Student: The target is a YbhB/YbcL family Raf kinase inhibitor-like protein from the FCB group.

Target sequence: MGFRIVSSAFKDGEYIPPWYSRTGGDSSPPIGWTDPPRGTVSLALIVTCTDSGTGQEYCHWVLYNIPPRSKTIYGRQPRGSVSHDGTLQGVNTFGGIGWDGPADDVPDQELVFSLYALDCRLDLPGGVSHLDVLDSMEGHVLDTARLLGRYTPR

Starting minibinder: GRFDPALFLELVSRNEATLEIHRAFARAFASGQPFTPYEVRVFLASALNTSRRAEPEERRALRALHREFIQTPRFRAFRARYRSQ

Computed backbone of the complex, before any changes:
Amino acid sequence: MGFRIVSSAFKDGEYIPPWYSRTGGDSSPPIGWTDPPRGTVSLALIVTCTDSGTGQEYCHWVLYNIPPRSKTIYGRQPRGSVSHDGTLQGVNTFGGIGWDGPADDVPDQELVFSLYALDCRLDLPGGVSHLDVLDSMEGHVLDTARLLGRYTPR
Amino acid sequence: GRFDPALFLELVSRNEATLEIHRAFARAFASGQPFTPYEVRVFLASALNTSRRAEPEERRALRALHREFIQTPRFRAFRARYRSQ
């Protein structure tokens, strides 16, 4: 079927449950993927939302050096920059390490979960921004997969 | 700390239009007055988004401003209150 990203918490294009929002619980959602392409050494996940009024992009979650054989990232990830399996978490736009959920004062948010299959591990410390990750993976992306989650405050 | 709001405004103005909310953030930081959530949100996004269009030295400076601000005691106190409600 190819390289795909899924969540057991919401389907592509559907609403993210409110307990993943900033005030609703602010926990990361579970993420899974299909077998990455041959030659994949690591994965990176970047979750962004673009404010339609200002055009500004906000990063909600950035992970890199994910072992491809893990097949899933469980929900409620701890907020450390280094995991036991070598996965790194970066700093999101809101100043946190790990996930910060969609805002509860902005309507009609679309969070794009972009998963990248890379032919290398990135030579970066934990805690870097998504822009540092994007710069580092230039020329190393074998494939991408995207999942769209919508959020609107109650 | 090391965070310099005047440098932020200078770098934004070189790379995109400076908005009144950018100036409000810088004034709030310099004066020690409380931040609004909107001022902080716009600064955080602008520091990183402006860096995409900037020349390499300015890009590094803008990304450093983001890191420096989020490490200040004032931001950490703001974030702790914001996440609790």

Tutor: Every structure and binding outcome here is a computed prediction, with no measurement behind it.

Student: The first round is R41->N + R63->Y. Binder R41 touches target Y58 and forms a salt bridge with D105; binder R63 touches target L131 and bridges to D132 and D135. Does this pair strengthen binding?

Tutor: No, predicted binding gets much weaker, with no reliable pose. Losing the salt bridges probably hurts, though we cannot apportion blame between the mutations. The starting design remains our reference, the best so far.

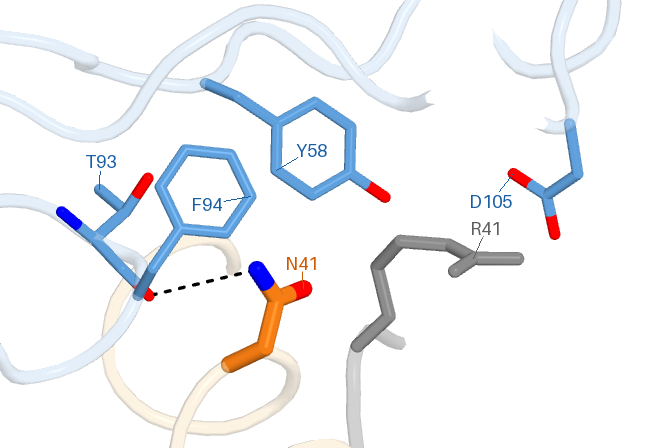
R41->N near target Y58, T93, F94 and D105, with the old side chain gray, the new one orange and target residues blue. Dashes in these pictures mark polar contacts in a single prediction; the text goes by what most predictions agree on, which may be fewer bonds.

Student: Binder I70, in helix 4, rests against target G95. Explain what I70->N does.

Tutor: It severely impairs predicted binding, leaving the placement uncertain. Glycine exposes a flat stretch of backbone, which a nonpolar side chain may cover better than an amide does.

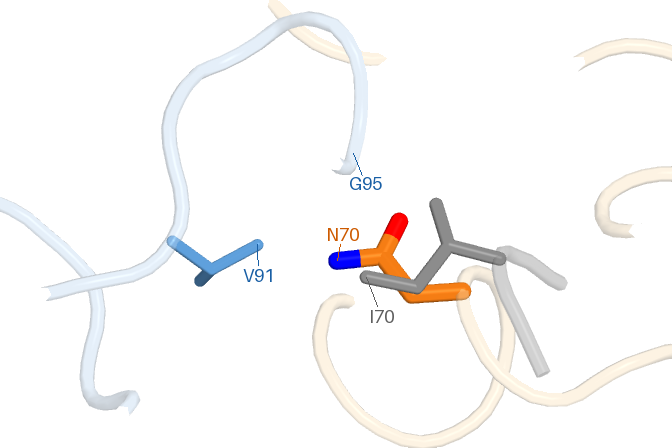
I70->N near target V91 and G95.

Student: Binder S31, in helix 2, has no lasting target contact. Does S31->R reduce affinity?

Tutor: No, predicted affinity increases, and this becomes the reference. The arginine has no lasting contact either, so the interface doesn't explain the gain.

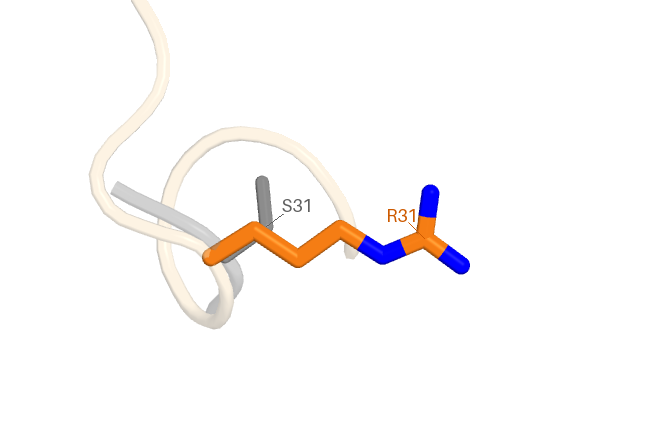
S31->R, with no target residue near enough to draw.

Student: Say we make S46->Q in helix 3, where the serine hydrogen-bonds to target Q56. Gain, loss, or no real change?

Tutor: A large predicted loss. Glutamine still bonds to Q56, so the contacts offer no explanation, though the longer side chain may fit poorly.

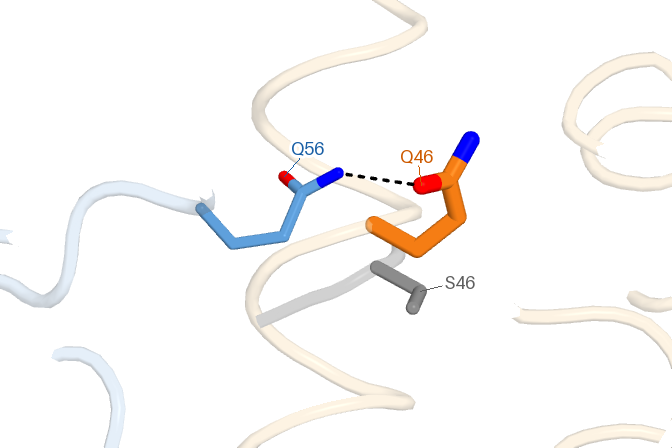
S46->Q beside target Q56.

Student: Binder L48, also in helix 3, lies against target T93 and L131. Is L48->Q beneficial, detrimental, or neutral?

Tutor: Strongly detrimental, as modelled. Glutamine hydrogen-bonds to T93 but leaves L131. The new bond apparently cannot replace leucine's hydrophobic packing.

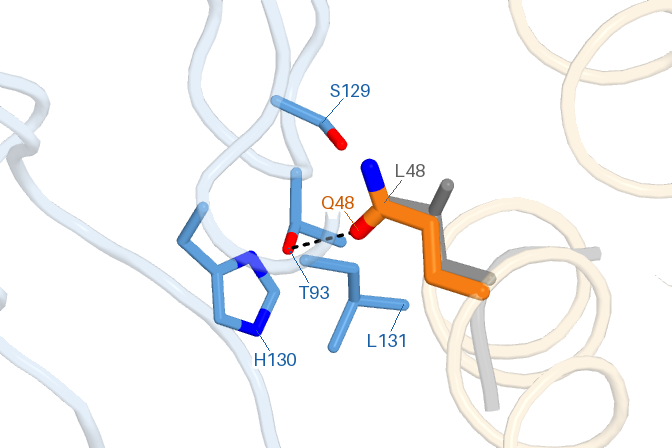
L48->Q near target T93, H130 and L131.

Student: Binder L44 sits against target T93 and F94, and L48 against T93 and L131. Does L44->E + L48->P strengthen the hold?

Tutor: No, predicted binding is far weaker, and no trustworthy pose emerges. Either burying a charge or putting proline inside helix 3 could be responsible.

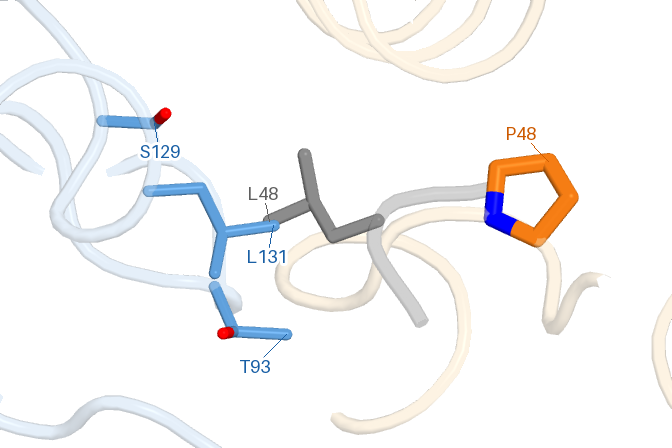
L48->P overlaid on the reference pose, near target T93, S129 and L131.

Student: Binder L7, in helix 1, makes no consistent target contact, while H66, in helix 4, hydrogen-bonds to the backbone of target T93. What does L7->E + H66->F do?

Tutor: It enhances predicted binding, and both mutations join the reference. E7 stays off the interface, while F66 settles against target V91 and T93. Binder A45 and S46 lose contacts with target Q56. The ring's nonpolar packing may help, but the two mutations' effects aren't separated.

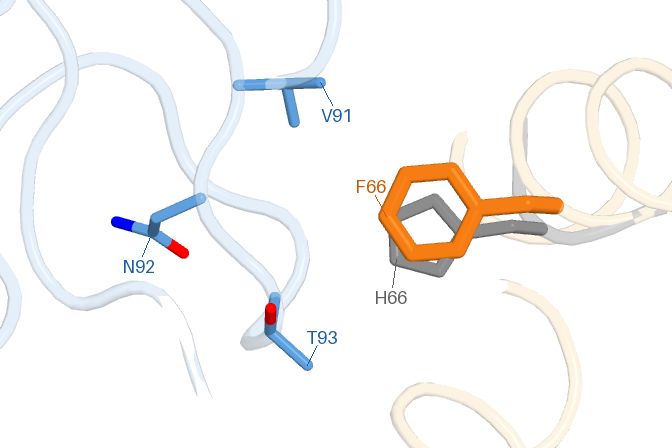
H66->F near target V91, N92 and T93.

Student: Binder R63, in helix 4, touches target L131 and pairs with D132 and D135. Does R63->N lower affinity?

Tutor: Yes, predicted affinity falls sharply. Asparagine manages only a hydrogen bond to D132. Binder R67 picks up a salt bridge to that aspartate, but binder R52 loses target L131 and binder F66 loses target T93. The site seems to need arginine's reach and charge.

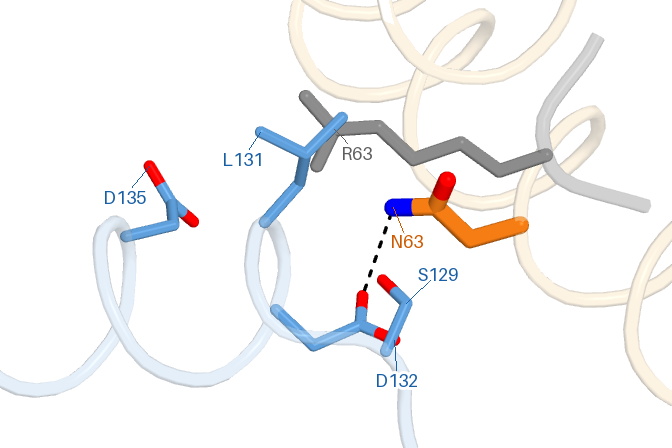
R63->N near target L131, D132 and D135.

Student: Suppose we make L48->H, replacing the leucine against target T93 and L131. Gain, loss, or no real change?

Tutor: A heavy loss in the prediction. Histidine hydrogen-bonds to T93 and touches H130 and L131, while the hydrogen bond to target Q56 passes from binder N49 to S46. As with glutamine, polarity seems unwelcome here, even with added contacts.

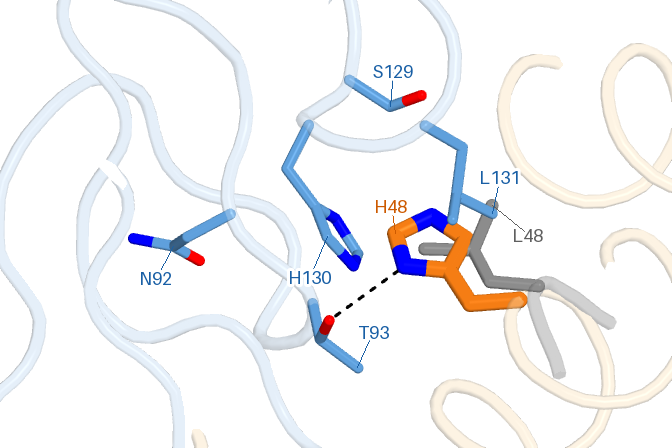
L48->H near target T93, H130 and L131.

Student: Binder R79, in helix 5, bridges to target D100, hydrogen-bonds to the F94 backbone and touches G95. It also sits near the target's own R79. Which label fits R79->Y?

Tutor: Beneficial, by prediction, so it enters the reference. Tyrosine hydrogen-bonds to target R79 and D100 and lies across F94, G95, G96 and D100. It probably relieves repulsion between the arginines while covering the loop with its ring.

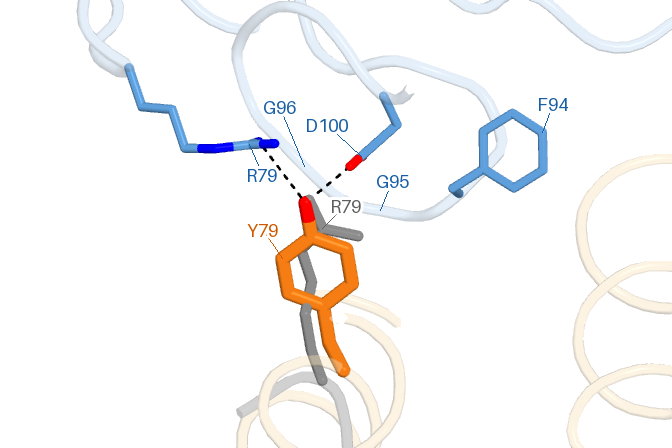
Binder R79->Y near target R79, F94, G95, G96 and D100.

Student: Binder F66 leans on target T93. Does F66->V tighten binding?

Tutor: No, modelled binding gets weaker. Valine keeps no stable target contact, and binder L44 and I70 lose target F94 and G95, respectively. It is probably too short to fill the ring's place.

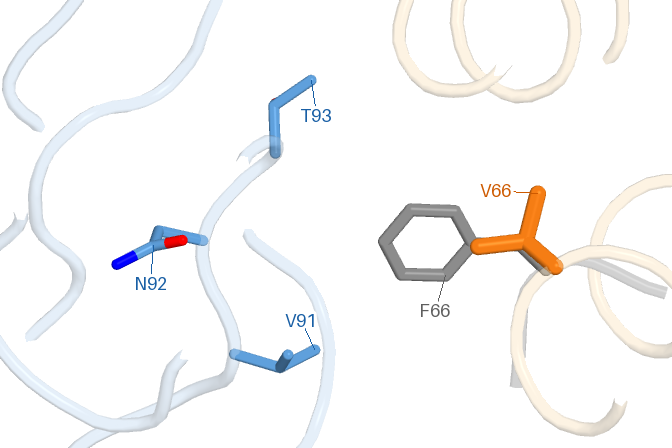
F66->V near target V91, N92 and T93.

Student: Explain the effect of L44->S, at the helix 3 leucine touching target T93 and F94.

Tutor: It greatly impairs predicted binding. Serine touches T93 and hydrogen-bonds to its backbone, but loses F94. Nearby contacts also shift, with binder I70 leaving target G95. Leucine's nonpolar bulk likely matters more than the added bond.

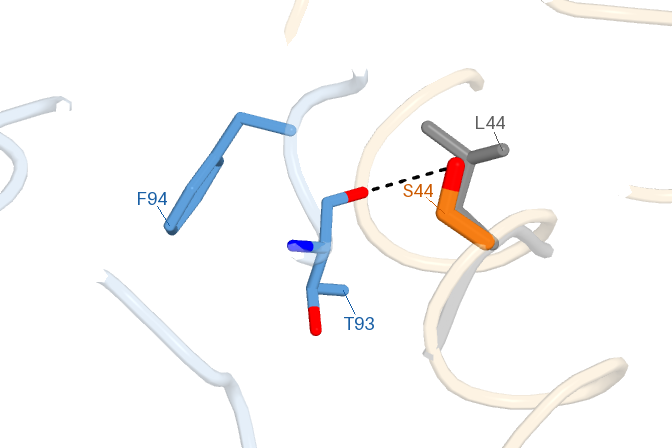
L44->S beside target T93 and F94.

Student: Binder I70 now contacts target V91 and G95. Does I70->V reduce affinity?

Tutor: No, predicted affinity is about steady, and the reference keeps isoleucine. Valine loses V91 but still covers G95. Given the asparagine result, staying nonpolar seems more important than exact size.

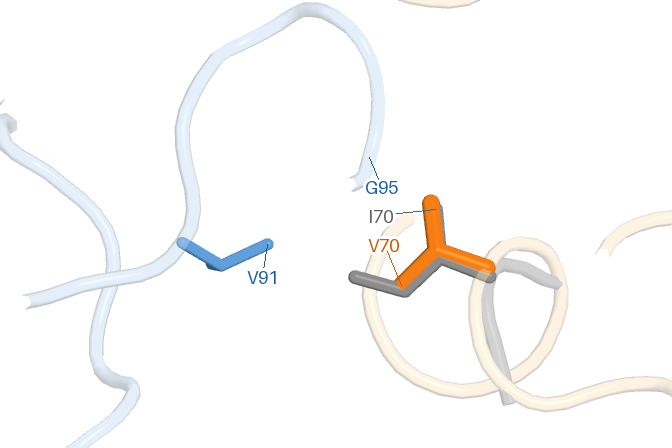
I70->V near target V91 and G95.

Student: Say we introduce R83->I in helix 5. The arginine bridges to target D26 and lies against target R79 despite their like charges. Gain, loss, or little change?

Tutor: A large computed loss, without a dependable pose. The D26 salt bridge may be worth more than the neighbouring repulsion costs.

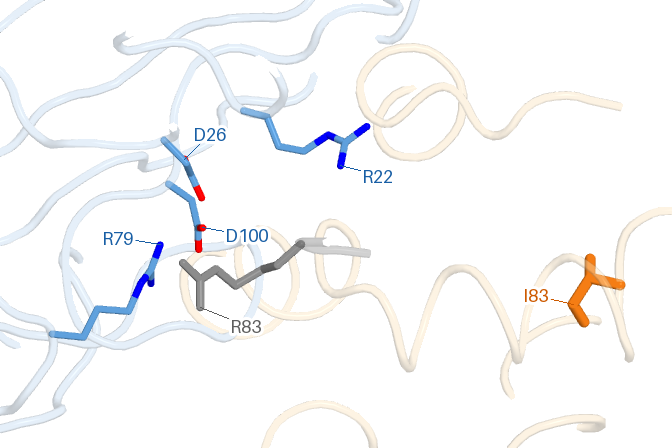
R83->I overlaid on the reference pose, near target R22, D26, R79 and D100.

Student: How would you label R63->A, at the arginine engaging target L131, D132 and D135?

Tutor: Highly detrimental in the model. Alanine holds no target contact, and the binder adopts a different pose. Together with the asparagine result, this suggests R63 anchors it to the target's acidic helix.

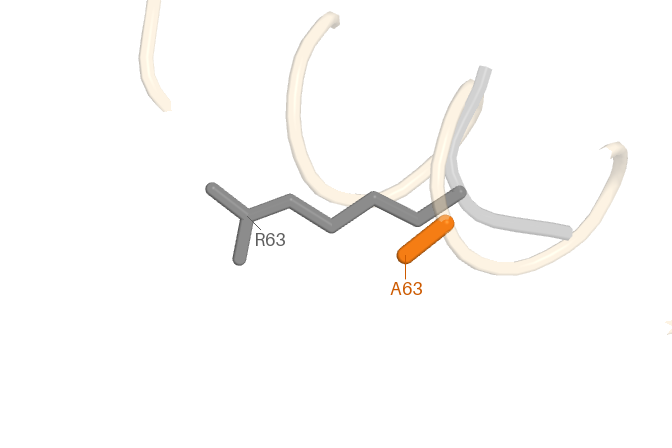
R63->A with the old binder overlaid on the new pose, and no target residue near enough to draw.

Student: Binder Y79 covers target F94, G95 and G96 and hydrogen-bonds to target R79 and D100. Does Y79->E strengthen binding?

Tutor: No, predicted binding becomes much weaker. Glutamate only grazes target G95 and I97, and binder Y82 loses its backbone hydrogen bond to target R22. The ring's coverage is gone, and target D100 may repel the new charge.

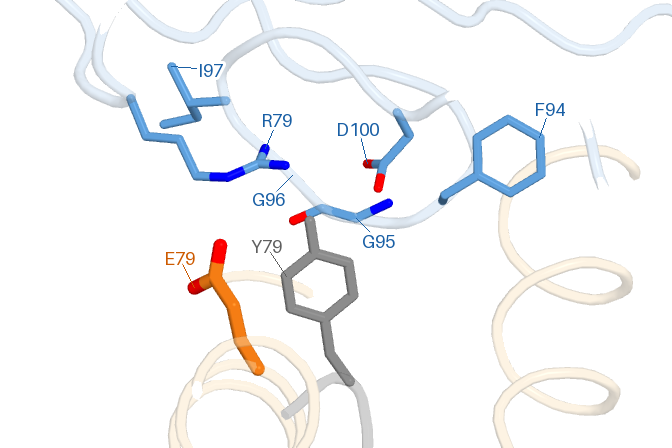
Y79->E near target R79, F94, G95, G96, I97 and D100.

Student: What does L44->T do to the site where leucine meets target T93 and F94?

Tutor: It badly impairs predicted binding. Like serine, threonine touches T93 and bonds to its backbone but misses F94. Binder F66 gains target V91, while binder V12 loses target Q56. An extra methyl group apparently cannot supply leucine's reach.

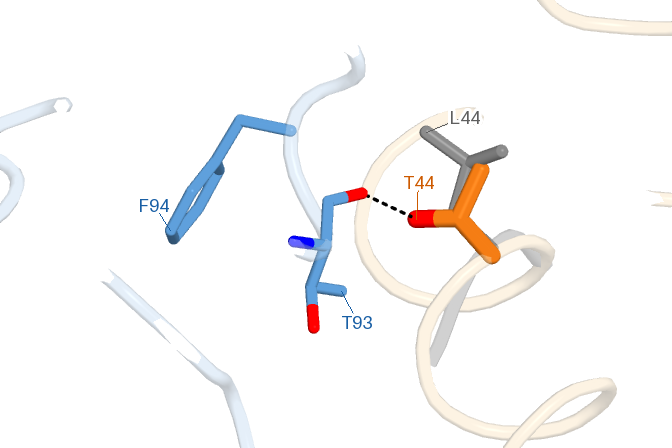
L44->T beside target T93 and F94.

Student: Binder Q85, at the C-terminus, only brushes target R22 and T23. Does Q85->I reduce affinity?

Tutor: Yes, predicted affinity drops steeply, and the pose becomes uncertain. Such faint contacts don't account for so large an effect.

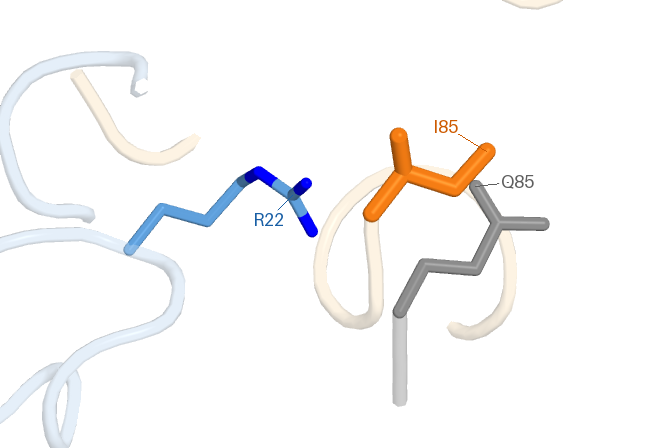
Q85->I overlaid on the reference pose, near target R22.

Student: Which design is best overall?

Tutor: The one carrying L7->E + S31->R + H66->F + R79->Y. Its predicted binding is far better than the start's, with a confidently modelled interface.

Its sequence: GRFDPAEFLELVSRNEATLEIHRAFARAFARGQPFTPYEVRVFLASALNTSRRAEPEERRALRALFREFIQTPRFRAFYARYRSQ

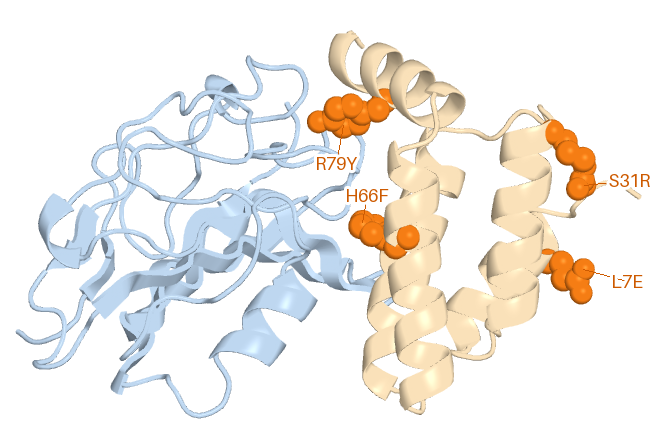
The final complex, with the target pale blue, the binder pale orange and side chains that differ from the start as orange spheres.

Student: What does this target want from a binder?

Tutor: The predictions favor nonpolar coverage of the target loop from V91 to G96 and of nearby L131. That means binder leucines at 44 and 48, phenylalanine rather than valine at 66, and isoleucine or valine at 70. At binder 79 they favor tyrosine, which covers the loop and hydrogen-bonds to both target R79 and D100.

Around that core, they favor binder arginines facing target acids: R63 with D132 and D135, and R83 with D26. Binder R41 and R52 also pair with target D105 and E57, though neither is changed alone. Binder S46 and Q85 are best kept, and R31 helps, all for unclear reasons.

The changes to avoid, going by these predictions, are polar replacements at binder 44, 48 and 70, glutamate at 79, and loss of the arginine at 63 or 83. A new hydrogen bond repeatedly fails to make up for lost hydrophobic packing.